Interviewer: What is the target, and where does the binder sit?

Designer: It is a bacterial protein of the glyoxalase/bleomycin resistance protein/dioxygenase superfamily. A 70-residue minibinder lays its second helix across the target's strands and neighbouring loops.

Interviewer: The target sequence is: MRDPIFNETLQLGIVVRDLEATVRRYEEDYGIGPWTFAQIDLGEANNYREYGRPDERSNRIAVAWVGQVMWELIEPLDEEGIFAHFLSEKGEGIHHVAVGTPNFYETVAGTERENKLMLSCEFSGIDIAYLDTQRNLGVTIEIASGMPGDREDSDVT

The starting binder, our first reference, is: PSLPRQNKLIMDVLSDMVDVVQDGIENGETDPLVREILKILFHQLIIAEIRARMERILALLNGEKDDDDQ

Modelled complex:
């Protein structure tokens, strides 16, 4: 068996059409919350790339902790991009799972050589990548730099 | 302190604890049961550190500042 490149499940990314209505249902019907809201504006300043092409995207998000896993609801504010296309093709649902990886940059380089890198960007000093794994794994995998155990996490403090 | 600063302090403490526990696993503890307990603790400390980092990012996204002394 190969050495693992994914070692912790950290987040579920769920794409939705109406963020506040969905949060209300989570809270009222299932008691899942509390939710923290934010807006993420991604553009050239954050080195945002979809399949290697620079682009700009804005999303509204809400996050809640369910146990030790963050559930992230994502409402795309644009009609293009990976989340908007997900809505168009599959409707609302789980888009991606974020996992820890000790080998972020090696994994990204390998993925990029195979043209399987769906998204890359940088946010607050953290590099993020989505792997084009929906067809062969059933879910898009997200990884990030600077996780505990990653050499690049040495930018301490 | 502001939420980003609180989360930064939590991250720093947890990082130090991770290092201490890891050193204990690698260099100090020989009792197999205690070593397994330390490995469980190490795993949980890593998860806690990640959560604090995510909470800090969320606070910064919402306009809170690291150097606020509330």
């Amino acid at each position: 068996m190969r050495d693992p490149i994914f070692n912790e499940t950290l987040q579920l990314g769920i794409v939705v059409r109406d963020l506040e209505a969905t949060v209300r249902r989570y809270e009222e019907d299932y008691g899942i919350g509390p939710w923290t809201f934010a807006q993420i504006d991604l553009g050239e300043a954050n080195n945002y790339r979809e399949y290697g092409r620079p682009d700009e995207r804005s999303n509204r998000i809400a996050v809640a902790w369910v146990g030790q896993v963050m559930w992230e609801l994502i409402e795309p504010l644009d009609e293009e991009g990976i989340f908007a296309h997900f809505l168009s093709e599959k409707g609302e649902g789980i888009h991606h799972v974020a996992v820890g990886t000790p080998n972020f940059y090696e994994t990204v380089a390998g993925t990029e050589r195979e043209n399987k890198l769906m998204l890359s960007c940088e946010f607050s000093g953290i590099d993020i990548a989505y792997l084009d794994t929906q067809r062969n794994l059933g879910v898009t995998i997200e990884i990030a730099s600077g996780m505990p155990g990653d050499r690049e996490d040495s930018d301490v403090t | 302190p502001s939420l980003p600063r609180q989360n930064k302090l939590i991250m720093d403490v947890l990082s130090d604890m991770v290092d201490v526990v890891q050193d204990g696993i690698e260099n100090g503890e020989t009792d197999p049961l205690v070593r397994e307990i330390l490995k469980i603790l190490f795993h949980q400390l890593i998860i806690a550190e990640i959560r604090a980092r995510m909470e800090r990012i969320l606070a910064l996204l919402n306009g809170e500042k690291d150097d606020d002394d509330q």

How are variants judged?

Designer: Each round is compared with the reference, the best design so far. All structures and outcomes here are computed predictions, untested by experiment.

Interviewer: What does the binder change p.Asn62Ile do?

Designer: It comes out behind in the prediction. Asn62 hydrogen-bonds to the backbone of target Phe37, which isoleucine's side chain cannot do. That may explain the loss, but the variant cannot be placed reliably.

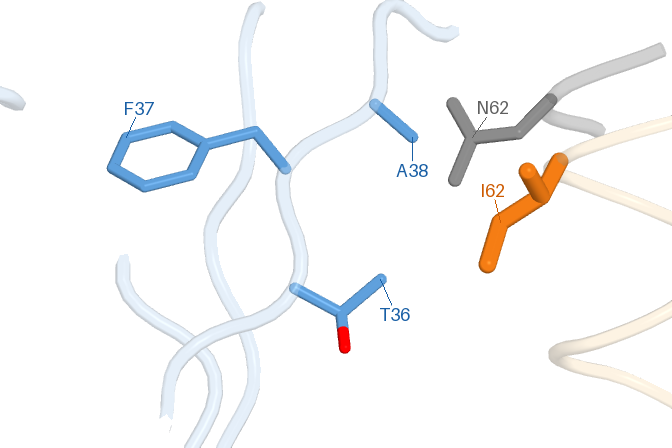
The change p.Asn62Ile, old side chain gray and new orange, with target Thr36, Phe37 and Ala38 in blue. In every panel, a dashed line is a polar contact in that particular model; the text follows the consensus of the predictions, so the two can differ.

Interviewer: And next door, p.Leu61Ala?

Designer: The prediction is about level, so the reference stays. Leucine rests against target Ala38, Ile40 and Phe123, while alanine only grazes them. Binder Asn62 gains contact with target Ala38, perhaps compensating.

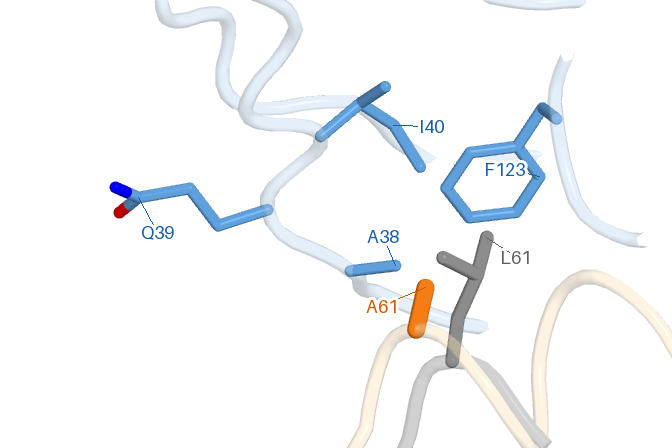
The change p.Leu61Ala beside target Ala38, Ile40 and Phe123.

Interviewer: What about p.Ile50Phe, in mid-interface?

Designer: It is predicted to bind more tightly and becomes the reference. Phenylalanine keeps target Leu10 and Met147, gives up Pro148, and reaches Trp65 and Met70. The larger ring probably fills this hydrophobic patch better, although binder Ile57 loses target Ile126.

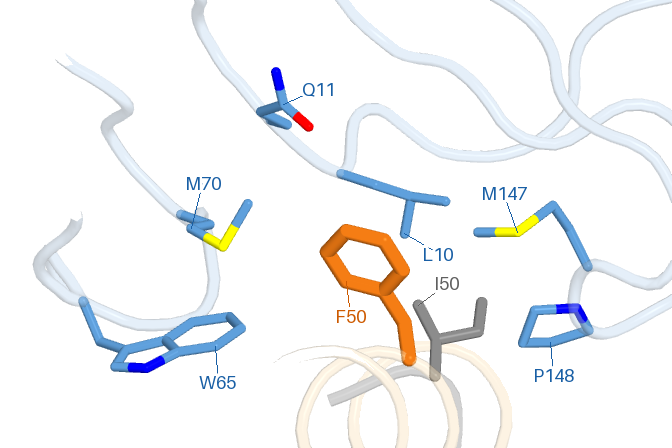
The change p.Ile50Phe among target Leu10, Trp65, Met70 and Met147.

Interviewer: How does p.Glu26Tyr/p.Leu58Gln fare?

Designer: Far behind in the prediction. On the binder's first helix, position 26 loses its salt bridge to target Arg151. Polar Gln58 only brushes target Thr36 and Val63, where leucine packed, and binder Leu61 and Asn62 lose contacts too. Either change could be responsible.

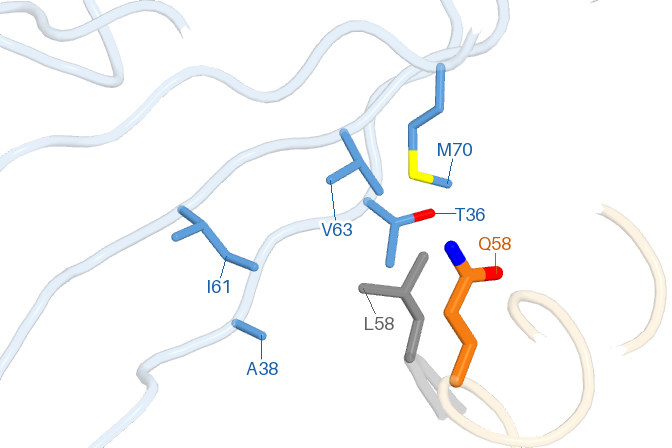
The change p.Leu58Gln near target Thr36, Val63 and Met70.

Interviewer: And p.Gln44Lys/p.Ile47Pro?

Designer: Predicted binding is much weaker, with no dependable placement. In the reference, Gln44 hydrogen-bonds to target Gln68 and Ile47 leans on it. Proline may disrupt the helix, but its effect cannot be separated from lysine's.

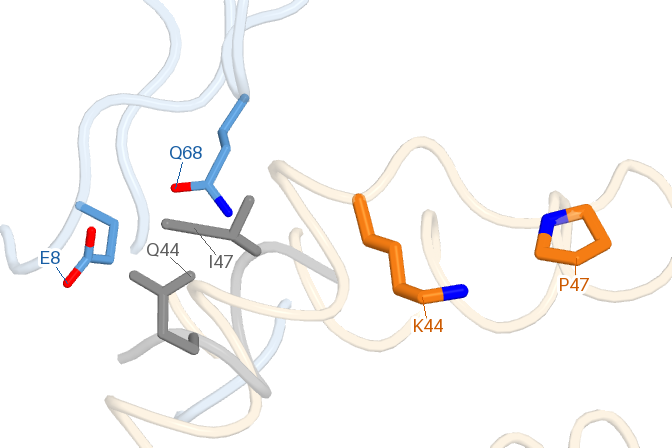
The p.Gln44Lys/p.Ile47Pro variant laid onto the earlier pose, with target Glu8 and Gln68.

Interviewer: What happens with p.Asp23Glu/p.Leu58Gln?

Designer: It falls far behind in the prediction. Position 23 loses only a faint touch on target Arg151. Gln58 keeps target Thr36 but loses Val63, and binder Asn62 again loses its hydrogen bond. Glutamine is common to both rounds, making it the likelier cause.

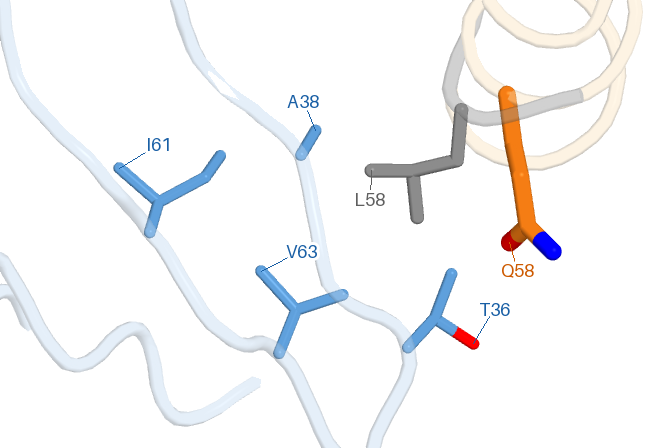
The change p.Leu58Gln beside target Thr36, Ala38 and Val63.

Interviewer: And p.Ile47Thr?

Designer: Predicted binding hardly moves, and isoleucine stays. Threonine keeps the contact with target Gln68 and adds Glu8, so these polar surroundings seem to accept either side chain.

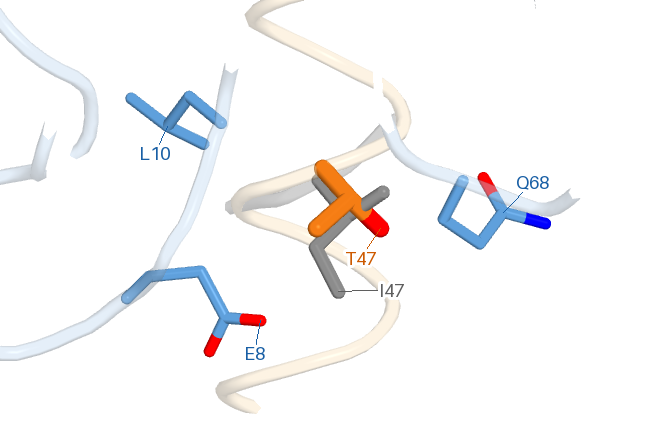
The change p.Ile47Thr with target Glu8, Leu10 and Gln68.

Interviewer: What of p.Arg51Asp/p.Leu61Tyr?

Designer: It is predicted to bind far more weakly, and its position is uncertain. Aspartate may be too short to lie along target Trp65 as arginine does, and tyrosine may crowd leucine's place by target Ala38, Ile40 and Phe123.

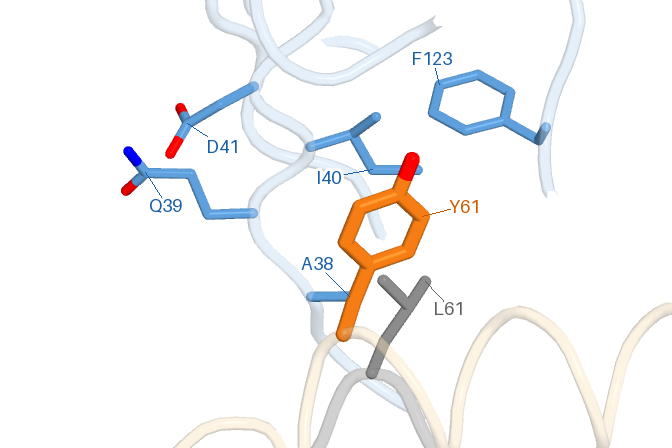
The change p.Leu61Tyr near target Ala38, Ile40 and Phe123.

Interviewer: And p.Arg51Val/p.Leu61Thr, at the same positions?

Designer: That pair comes out behind in the prediction. Valine still meets target Trp65, but threonine only skims leucine's partners, and binder Phe50 loses target Met70. Since alanine was tolerated at 61, losing Arg51 may matter, though no variant isolates it.

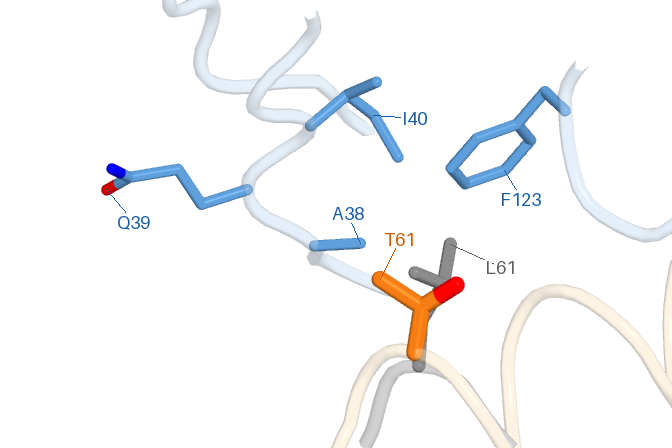
The change p.Leu61Thr beside target Ala38, Ile40 and Phe123.

Interviewer: How about p.Leu58Val?

Designer: Roughly a tie in the prediction, so leucine remains. Valine holds target Thr36 but not Val63, and binder Phe50 loses target Met70. Apparently neither lost contact is essential.

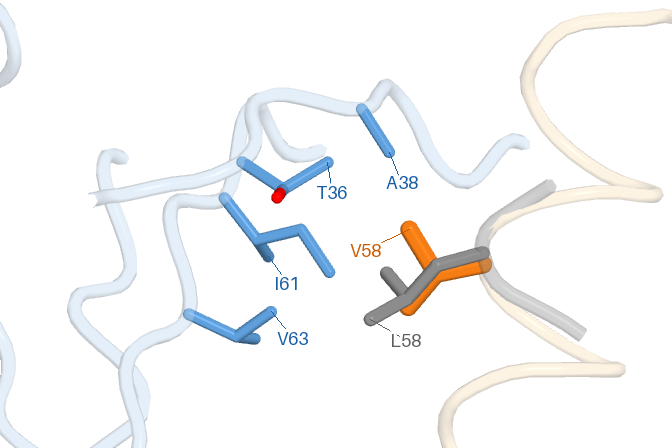
The change p.Leu58Val with target Thr36 and Val63.

Interviewer: And p.His43Thr?

Designer: It comes out about even in the prediction and is not kept. Like histidine, threonine touches and hydrogen-bonds to target Glu8, seemingly doing the same job.

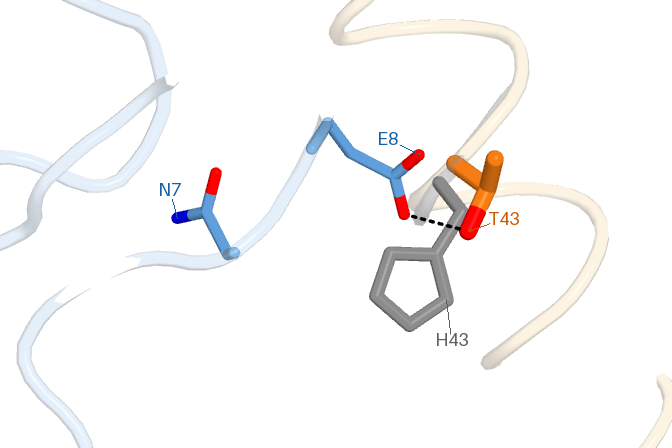
The change p.His43Thr beside target Asn7 and Glu8.

Interviewer: What does p.Ile46Arg/p.Glu49Val do?

Designer: It comes out ahead in the prediction, and both changes enter the reference. Ile46 simply rested on target Glu8 and Pro148. Arginine forms salt bridges with target Glu8 and Asp150 and hydrogen-bonds to the Pro148 backbone. Val49 keeps target Pro148 and adds Met147. Charge pairing and nonpolar packing may both contribute.

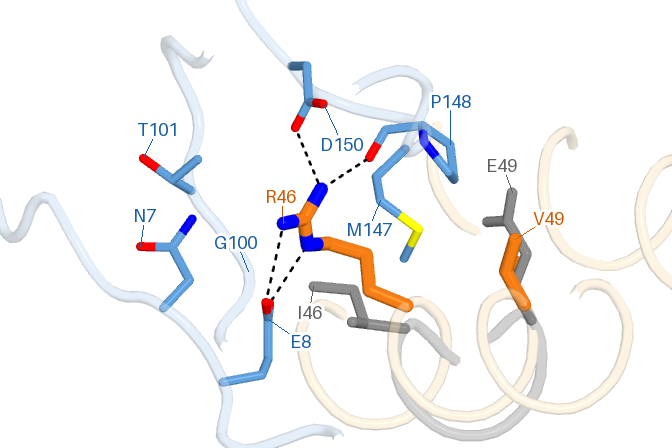
The changes p.Ile46Arg/p.Glu49Val among target Glu8, Met147, Pro148 and Asp150.

Interviewer: And p.Gln22Ile/p.Arg46Met?

Designer: Much weaker binding is predicted. Either residue at 22 scarcely reaches target Gly149. Methionine lies against target Met147 and Pro148 but forfeits arginine's salt bridges and hydrogen bond, which is the more plausible cause.

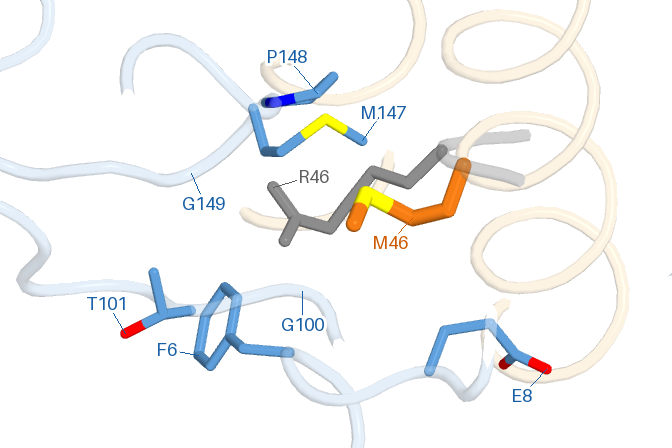
The change p.Arg46Met near target Glu8, Met147 and Pro148.

Interviewer: Where does p.Leu61Phe/p.Asn62Arg land?

Designer: Far behind the reference in the prediction. Phe61 retains target Ala38 and Ile40 but loses Phe123, while Arg62 hydrogen-bonds to target Thr36 instead of the Phe37 backbone. The bulkier pair may seat this end of the helix poorly, despite new polar contacts elsewhere.

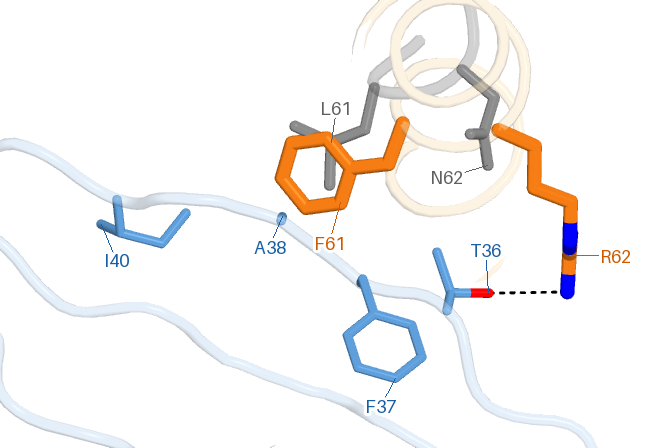
The changes p.Leu61Phe/p.Asn62Arg, with the old binder laid onto the new pose, by target Thr36, Phe37, Ala38 and Ile40.

Interviewer: What about p.Arg51Phe/p.Leu58Lys?

Designer: It is predicted to bind much more weakly. Phe51 still meets target Trp65, and Lys58 target Thr36 and Val63, but binder Phe50 and Leu61 lose some packing. A charge beside nonpolar target Val63 could be costly, as could replacing Arg51.

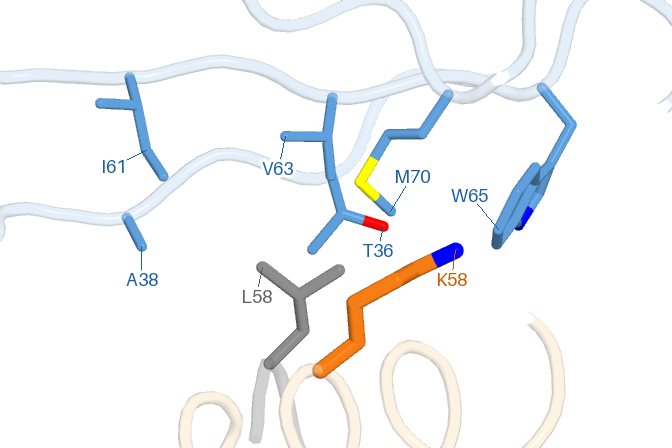
The change p.Leu58Lys with target Thr36, Val63 and Trp65.

Interviewer: And p.Glu55Phe/p.Leu58Met?

Designer: The prediction puts it behind. Methionine adds the target's Ala38 and Ile61 to leucine's partners, but position 55 loses its light touch on target Trp65, and binder Phe50 loses target Met147. The contacts leave the cause unclear.

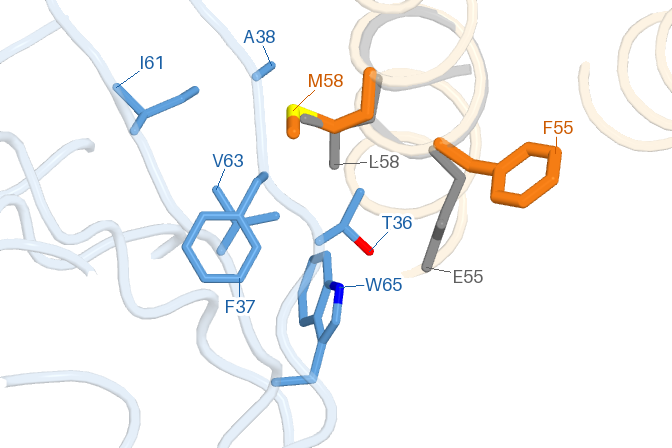
The changes p.Glu55Phe/p.Leu58Met near target Thr36, Ala38, Ile61, Val63 and Trp65.

Interviewer: How does p.Gln44Glu/p.Arg46Glu compare?

Designer: It comes out far behind in the prediction. Glu44 preserves the hydrogen bond to target Gln68. Glu46 pairs with target Arg151 in place of Glu8 and Asp150, and the binder shifts. Repulsion from those acids is a reasonable inference.

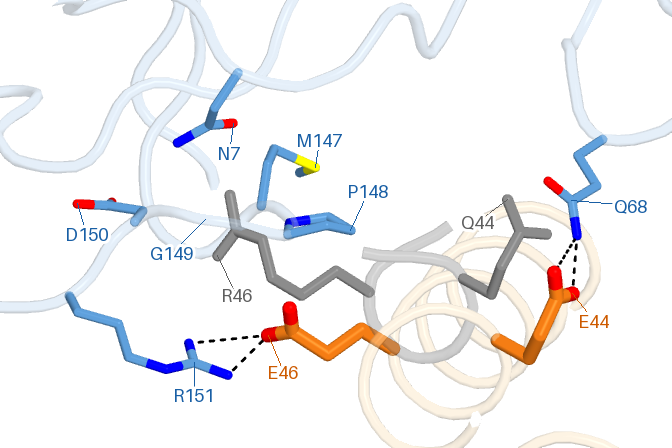
The changes p.Gln44Glu/p.Arg46Glu with target Gln68, Pro148, Asp150 and Arg151.

Interviewer: And p.Arg46Met/p.Phe50Tyr?

Designer: Binding is predicted to be far weaker. Methionine again lacks the salt bridges. Tyrosine gains a hydrogen bond to target Gln11 but loses Met70, and its hydroxyl in a largely hydrophobic patch may add to the cost.

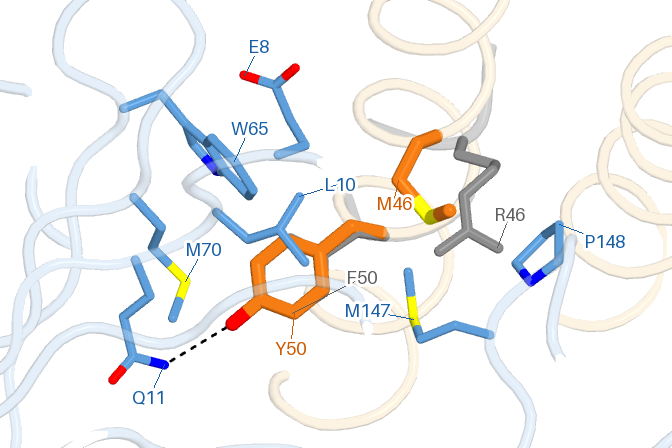
The changes p.Arg46Met/p.Phe50Tyr among target Glu8, Gln11, Trp65 and Met70.

Interviewer: What about p.Val49Phe/p.Leu61Ile?

Designer: It is predicted to bind more tightly, and both changes are kept. Phe49 meets target Met147 and Pro148 as valine did, perhaps covering them more fully. Binder Ile61 keeps target Phe123 but loses Ala38 and Ile40. The contacts alone do not explain the gain.

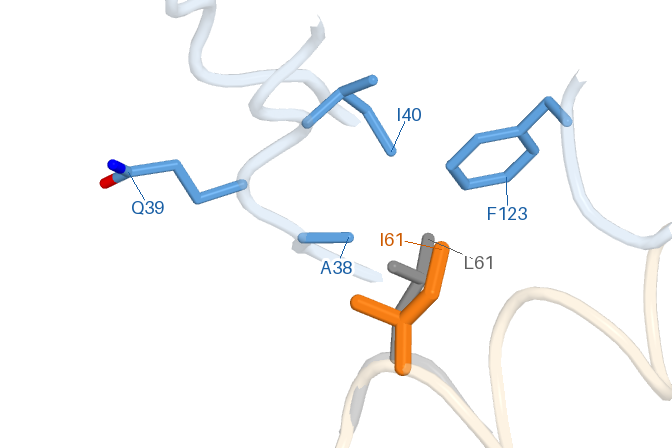
The change p.Leu61Ile beside target Ala38, Ile40 and Phe123.

Interviewer: Which design is best overall?

Designer: The one carrying p.Ile46Arg/p.Glu49Phe/p.Ile50Phe/p.Leu61Ile, which comes out far ahead of the start in the prediction, with a confidently modelled interface. Its sequence is: PSLPRQNKLIMDVLSDMVDVVQDGIENGETDPLVREILKILFHQLRIAFFRARMERILALINGEKDDDDQ

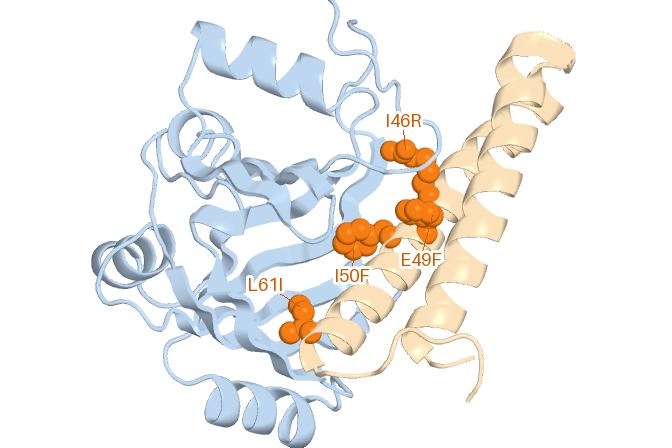
The final complex, target pale blue and binder pale orange, with side chains that differ from the start as orange spheres.

Interviewer: So what does this target want from a binder?

Designer: The predictions favor a helix with a hydrophobic centre and polar anchors. The clearest case is phenylalanine at binder position 50, against target Leu10, Met70 and Met147. Paired changes support arginine at 46, bridging target Glu8 and Asp150, and a nonpolar residue such as phenylalanine at 49, over target Met147 and Pro148.

Elsewhere on the binder, they favor leucine or valine at 58, an aliphatic residue at 61, and asparagine at 62 for its hydrogen bond to the target backbone. Histidine or threonine serves at 43, and Arg51 seems worth keeping against target Trp65.

They disfavor isoleucine at 62. With less certainty, because the changes came in pairs, they also argue against methionine or glutamate at 46, proline at 47, glutamine or lysine at 58, and aromatic rings at 61.